Biochemist: The target is an AsnC/Lrp transcription regulator ligand binding domain-containing protein from unclassified Candidatus Bathyarchaeota.

Target sequence: MLAFVFVRVETDMGSRVISEISKIEGVREIYELTGDIDIIAKVEAENMDELSKIIFNIREIGGVQGTDTRIVLASLSVEG

Starting binder: MSSRRERRRRRLERRAFFALEMLLLQLALVLKDDPEALRRAAKAAREADQGRNLRENAEVAKELGKRVADNPEVQKRMRKFQEAERAWKAAQ

In silico complex, binder last:
Amino acid sequence: MLAFVFVRVETDMGSRVISEISKIEGVREIYELTGDIDIIAKVEAENMDELSKIIFNIREIGGVQGTDTRIVLASLSVEG
Amino acid sequence: MSSRRERRRRRLERRAFFALEMLLLQLALVLKDDPEALRRAAKAAREADQGRNLRENAEVAKELGKRVADNPEVQKRMRKFQEAERAWKAAQ
């Protein structure tokens, strides 16, 4: 299963949090954003047990203030 | 003393909300072909992530869970939430 974990981070902690997220198995891509959501992590897990462990590990990182997880129900590739 | 007990209560509460969120996301996956059920599960999961409305969203999970009570992944998530909820209530 695929999920996007939206991560809110304390001021000036973004680079450190990105580094720590990158060490977590199952994290495929990490994006730092402007606006209200600081980081999006694209996560791949085989089941909800794996996903919950990944989310828990992200929440334990110093500087993480909160997460919001969205499960991918369907995807469509658009070729250009 | 009082601070230590309050920190434990907050930790257990966060775990109950997390377990509820995981249960509601599992329900969204299993019920994705019913747009109303999907919408209800997704909204409840977002509220659980925000630490809001534990009782109300637990009732949403119970209601939706009855429709898919024979699903082993739903059964597992329900047990995990019930365990976390009991631990939190016992610390009240």

Structural biologist: All structures and binding effects here are computed predictions, not laboratory measurements.

Biochemist: The first mutant combines Phe18Trp, Arg46Asp and Lys76Tyr. Binder Phe18, in helix 1, rests on target Ser52, Ile55 and Arg59; Arg46 lies near target Arg70; Lys76 pairs with target Asp49. True or false: it would outperform the starting design.

Structural biologist: False, it is predicted to underperform badly, with no reliable pose. A bulkier ring or the lost salt bridge could be responsible, but neither is tested alone.

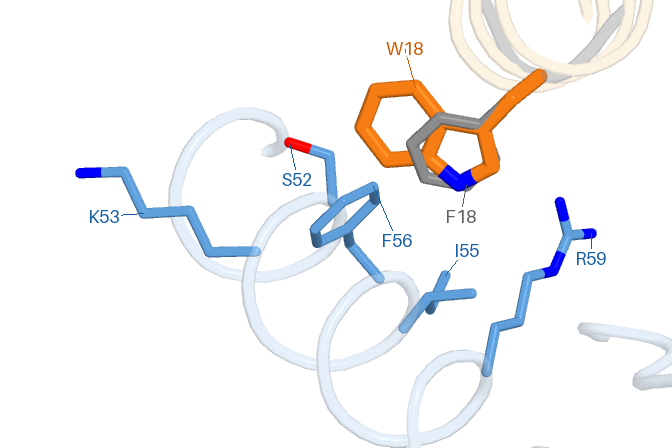
Phe18Trp overlaid on the earlier pose near target Ser52, Ile55 and Arg59, with the old side chain gray, the new one orange and target residues blue. The close-ups each come from a single predicted structure, whose polar contacts are dashed; a bond that most other predictions lack is treated as absent in the text.

Biochemist: Binder Lys43, in helix 2, has no lasting target contact. How is binding affected by Lys43Arg?

Structural biologist: It isn't, really, in the prediction. Arginine keeps the charge and likewise makes no stable contact. The starting design remains the incumbent, our best so far.

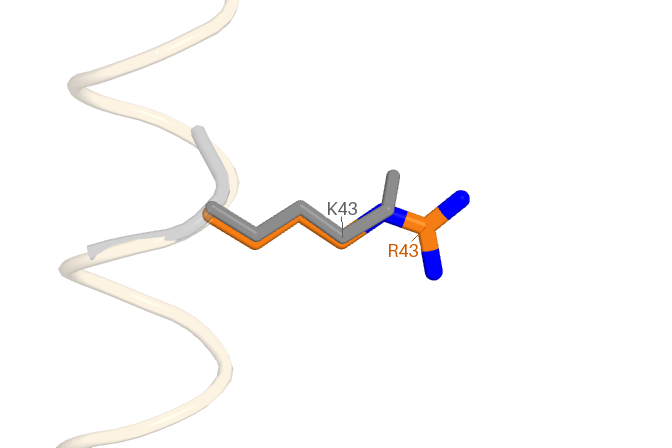
Lys43Arg, with no target residue close enough to show.

Biochemist: Next come Glu21Lys, Arg46Lys and Asp49Ala. Binder Glu21 and Asp49 both form salt bridges with target Arg59. That aspartate also touches target Asp68, while Arg46 neighbors target Arg70. Is affinity likely to rise or fall?

Structural biologist: Likely to fall sharply, and the model cannot place the binder with confidence. Removing Arg59's acidic partners while putting a positive lysine nearby is a plausible cause.

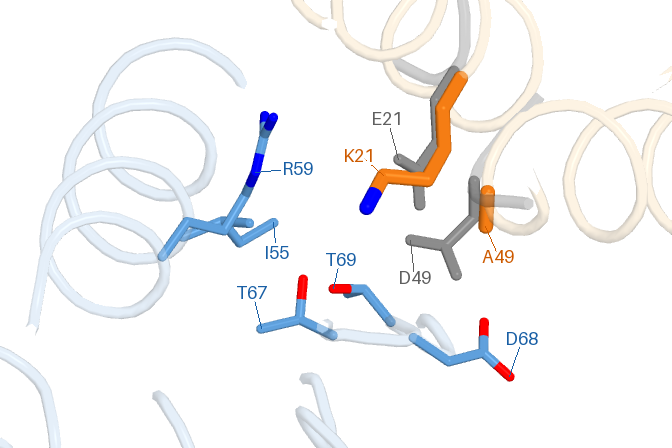
Asp49Ala and Glu21Lys near target Arg59 and Asp68.

Biochemist: Does Phe18Tyr, at the ring lying against target Ser52, Ile55 and Arg59, leave binding unchanged?

Structural biologist: No, predicted binding drops steeply, and no trustworthy pose emerges. One added hydroxyl is enough, suggesting that this patch has little tolerance for extra length or polarity.

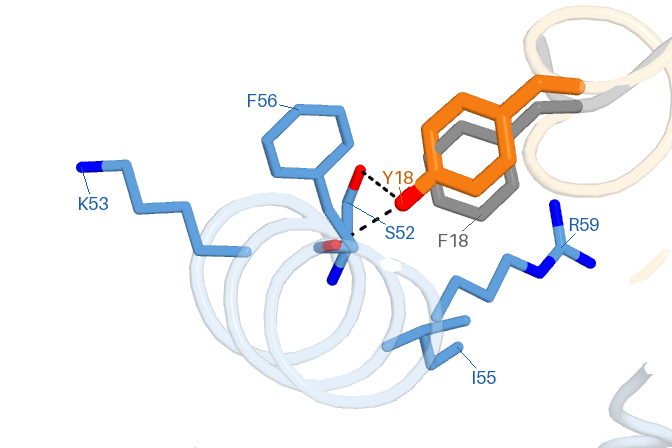
Phe18Tyr beside target Ser52, Ile55, Phe56 and Arg59.

Biochemist: Now Arg15Leu, Gly65Ala and Arg77Gln. Binder Arg15 and Gly65 make no regular contact; Arg77, in helix 4, leans on target Met48 and forms a salt bridge with target Asp49. True or false: this mutant would beat the incumbent.

Structural biologist: True, it is predicted to bind better, and all three mutations carry forward. Gln77 keeps the Met48 contact and hydrogen-bonds to target Asp49, which also gains binder Lys80 as a partner. Binder Gln26 now meets Met48, and Leu15 grazes target Phe56. Ala65 makes no contact but may stabilize helix 3. I cannot apportion the credit.

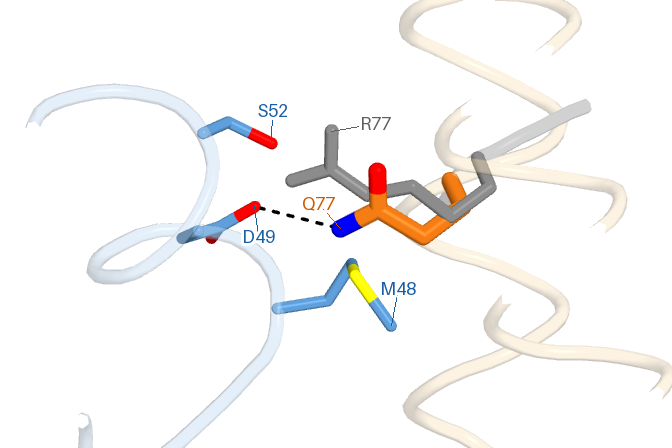
Arg77Gln beside target Met48, Asp49 and Ser52.

Biochemist: Binder Phe18 now also touches target Phe56. Met22 sits against target Met48, Ser52 and Ile55, and Leu38 against target Leu73. How is binding affected by Phe18Arg, Met22Leu and Leu38Lys?

Structural biologist: Very negatively, the model says, with no dependable pose. Charges replace hydrophobic side chains, and a branched residue replaces flexible methionine; any of these could spoil the fit.

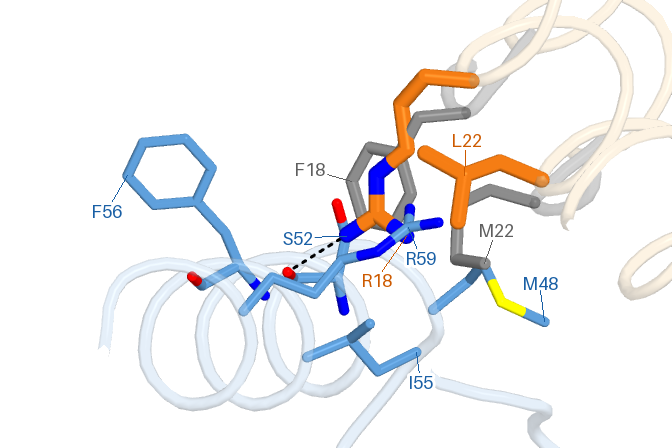
Phe18Arg and Met22Leu facing target Met48, Ser52, Ile55 and Phe56.

Biochemist: Take Leu25Thr, Gln26Leu and Leu29Ile, all in helix 1. Binder Leu25 contacts target Met48, Thr69 and Ile71; Gln26 contacts Met48; Leu29 contacts target Met1 and Ile71. Would affinity be gained or lost?

Structural biologist: A large loss is expected, and the pose becomes uncertain. Threonine may be too small and polar to replace Leu25, though the other mutations could contribute.

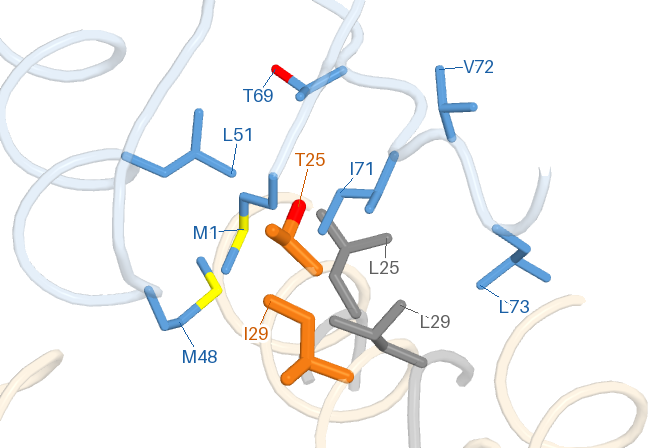
Leu25Thr and Leu29Ile near target Met1, Met48, Thr69 and Ile71.

Biochemist: Does Leu29Val alone, shortening the side chain against target Met1 and Ile71, leave binding unchanged?

Structural biologist: Yes, essentially unchanged in the prediction. Valine loses Met1 but keeps Ile71, so the Met1 contact seems dispensable. The incumbent stays.

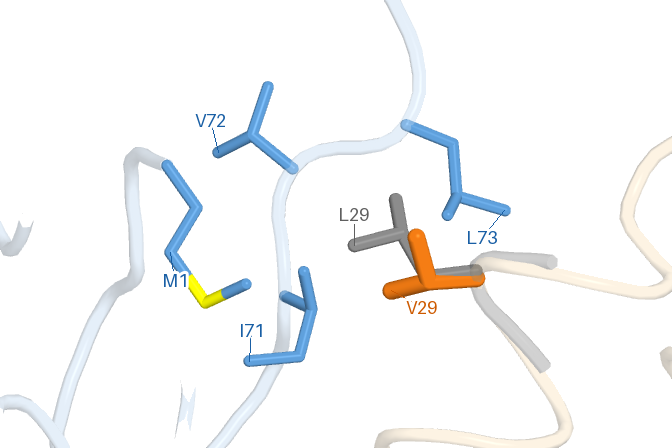
Leu29Val near target Met1 and Ile71.

Biochemist: Consider Leu38Ile, Arg46Tyr and Gln77Leu. Binder Leu38 touches target Leu73, Arg46 is near target Arg70, and Gln77 engages target Met48 and Asp49. True or false: this would outperform the incumbent.

Structural biologist: False, predicted binding is much weaker. Ile38 still touches Leu73, and Tyr46 only brushes target Asp68. Leu77 keeps Met48 but cannot hydrogen-bond to target Asp49. Binder Gln26 also loses Met48, and binder Lys32 loses its hydrogen bond to Leu73's backbone. Together these losses may explain the decline.

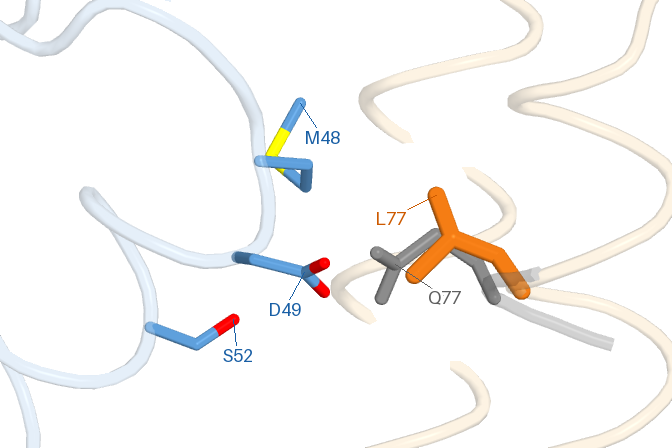
Gln77Leu beside target Met48 and Asp49.

Biochemist: Binder Asp49, in helix 2, pairs with target Arg59 but lies close to the like charge of target Asp68. What does Asp49Thr do to binding?

Structural biologist: It improves predicted binding and joins the incumbent. Threonine gives up the salt bridge and nestles against Asp68. Relieving the repulsion apparently outweighs the lost pairing.

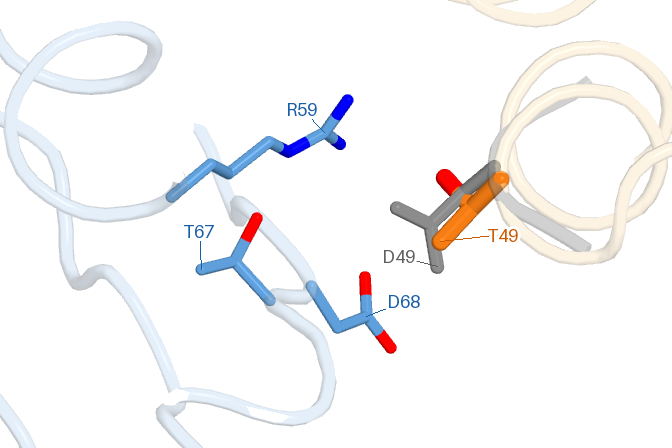
Asp49Thr near target Arg59 and Asp68.

Biochemist: Binder Glu85, in helix 4, has no persistent target contact. Is Glu85Leu likely to gain or lose affinity?

Structural biologist: Likely neither, so it is not kept. Leucine makes no stable contact either. Binder Arg46 now touches target Arg70, without evident benefit.

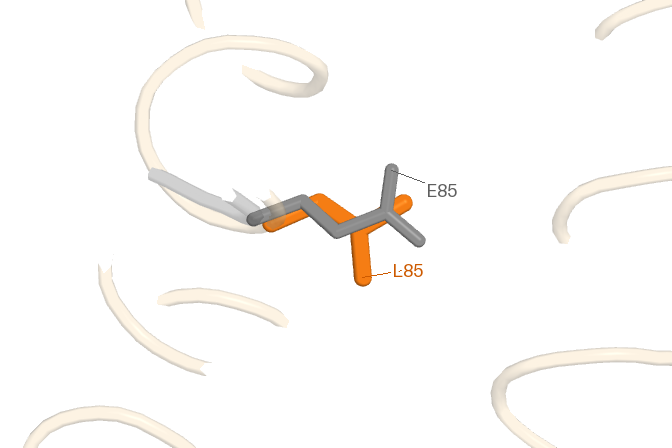
Glu85Leu, with no target residue within drawing range.

Biochemist: Binder Leu25 lies on target Met48, Thr69 and Ile71, while Lys76 and Lys80 pair with target Asp49. Do Leu25Ala, Lys76Glu and Lys80Arg leave binding unchanged?

Structural biologist: No, modelled binding falls a long way. Arg80 preserves its salt bridge, but Glu76 puts negative charge beside target Asp49, Ala25 no longer reaches Thr69, and binder Lys32 loses its backbone hydrogen bond. Repulsion and looser packing are both plausible causes.

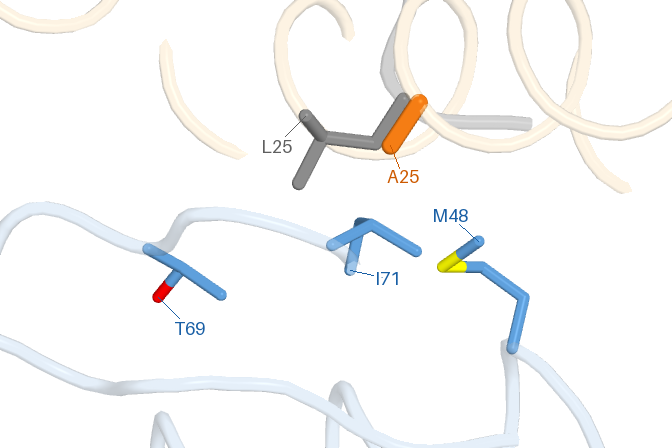
Leu25Ala facing target Met48, Thr69 and Ile71.

Biochemist: Next are Phe18Arg, Leu25Phe and Thr49Ser. Binder Phe18 covers target Ser52, Ile55, Phe56 and Arg59; Leu25 meets Met48, Thr69 and Ile71; Thr49 touches Asp68. True or false: this would bind better than the incumbent.

Structural biologist: False, it is predicted to be far worse. Phe25 keeps leucine's partners, but Arg18 retains only Phe56, and Ser49 leaves Asp68 and just skims Arg59. I suspect the missing Phe18 ring, although that change is not isolated here.

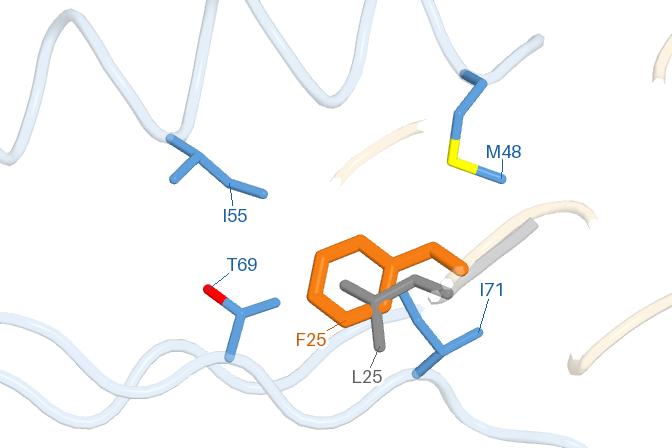
Leu25Phe near target Met48, Ile55, Thr69 and Ile71.

Biochemist: With Thr49 now in the binder, Leu29 still touches target Met1 and Ile71. How does Leu29Val affect binding here?

Structural biologist: Hardly at all, by prediction. Valine again keeps only Ile71, which seems sufficient. The incumbent stands.

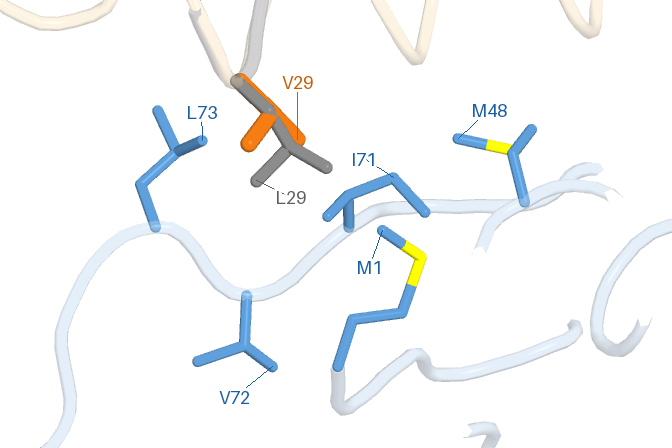
Leu29Val beside target Met1, Ile71 and Leu73.

Biochemist: Now combine Leu29Val, Thr49Val and Asp70Gly. Binder Leu29 touches target Met1 and Ile71, Thr49 touches target Asp68, and binder Asp70 sits in a loop without steady contact. Is a gain or loss of affinity likely?

Structural biologist: A gain is likely, and this becomes the incumbent. Val29 keeps Ile71 and Val49 keeps Asp68, while Gly70 makes no contact and binder Lys32 loses its backbone hydrogen bond. The contacts don't explain the improvement. Since Leu29Val alone is neutral, the less polar position 49 or a more flexible loop may help.

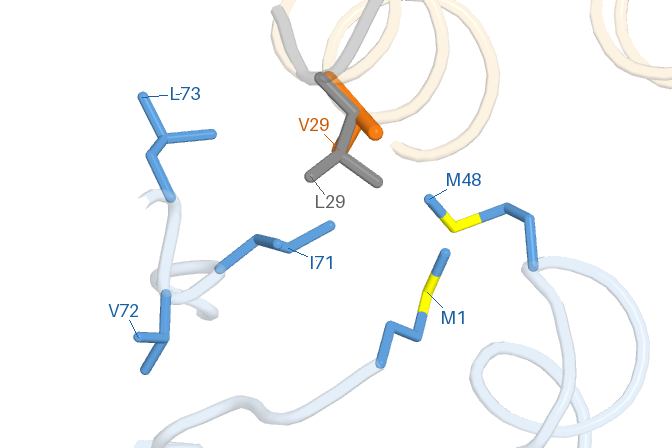
Leu29Val in the combined mutant, near target Met1, Met48 and Ile71.

Biochemist: Binder Phe18 still covers the target's Ile55 patch, Glu21 now sits near target Asp68, and Gln77 touches target Met48 and hydrogen-bonds to Asp49. Do Phe18Glu, Glu21Asn and Gln77Asp leave binding unchanged?

Structural biologist: No, computed binding drops severely, without a credible pose. Glu18 would bring charge to a largely hydrophobic patch, and Asp77 could repel target Asp49, masking any relief from neutralizing Glu21.

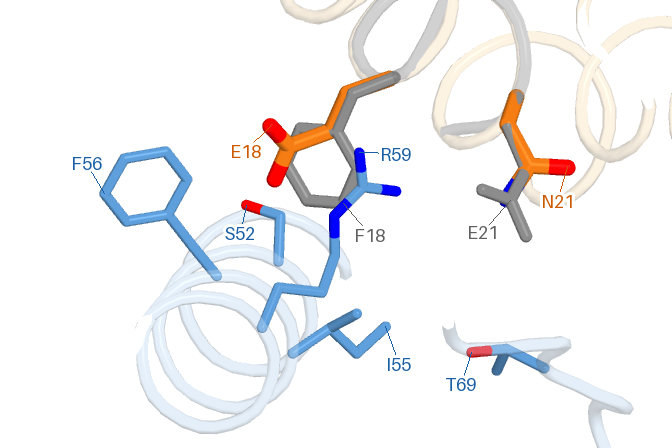
Phe18Glu and Glu21Asn overlaid on the earlier pose near target Ile55, Phe56, Arg59 and Thr69.

Biochemist: Binder Ala90, near the end of helix 4, makes no sustained contact. True or false: Ala90Glu would outperform the incumbent.

Structural biologist: False, the two are predicted to tie. The glutamate finds no target partner, so the incumbent is retained.

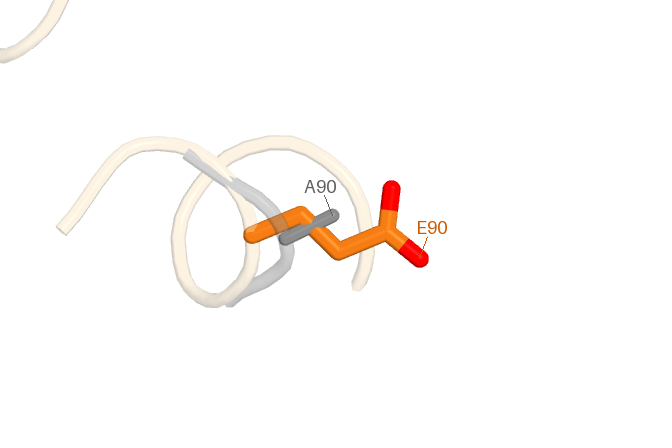
Ala90Glu, with no target residue near enough to draw.

Biochemist: Binder Arg67, in helix 3, also lacks a steady target contact. How is binding affected by Arg67Leu?

Structural biologist: Not appreciably, according to the model. Leucine stays off the interface too, and the incumbent holds.

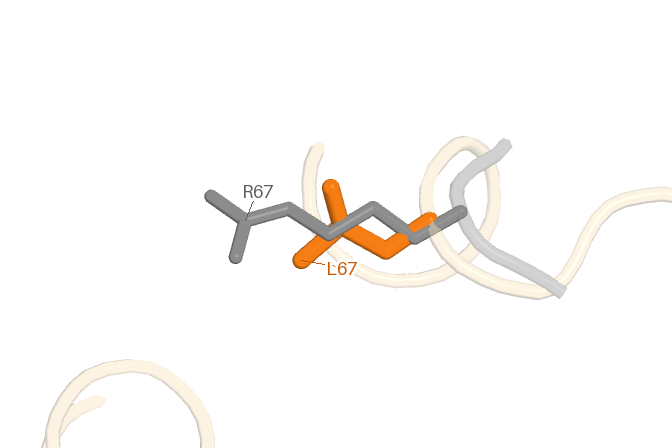
Arg67Leu, with no target residue close enough to appear.

Biochemist: Which design is best overall?

Structural biologist: The one carrying Arg15Leu, Leu29Val, Asp49Val, Gly65Ala, Asp70Gly and Arg77Gln. It is predicted to bind far better than the start, with a confidently modelled interface.

Final binder: MSSRRERRRRRLERLAFFALEMLLLQLAVVLKDDPEALRRAAKAAREAVQGRNLRENAEVAKELAKRVAGNPEVQKQMRKFQEAERAWKAAQ

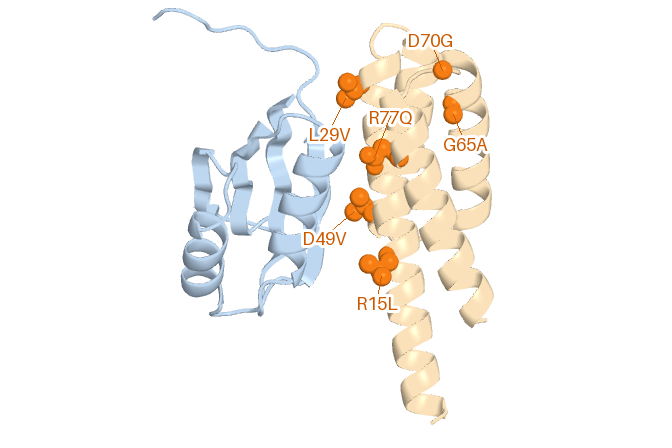
The final complex, with the target pale blue, the binder pale orange and side chains that differ from the start as orange spheres.

Biochemist: So what does this target want from a binder?

Structural biologist: The predictions favor a hydrophobic face on binder helix 1. Phe18 covers target Ser52, Ile55, Phe56 and Arg59; Met22 meets Met48, Ser52 and Ile55; and Leu25 lies on Thr69 and Ile71. Leucine or valine serves at binder position 29 against Ile71. Binder Gln26 adds contact with Met48, while Lys32 and Leu38 rest on target Leu73.

Around target Asp49, they favor positive charges and hydrogen-bond donors, supplied by binder Lys76, Gln77 and Lys80. Beside target Asp68, they favor a small uncharged residue, threonine or valine, at binder position 49, even at the cost of a salt bridge to Arg59.

They argue against replacing Phe18, even with tyrosine, and against aspartate at binder position 49. Shrinking Leu25 or placing acids near target Asp49 also looks unfavorable, though that evidence comes only from combined mutations. Single changes away from the interface make little predicted difference.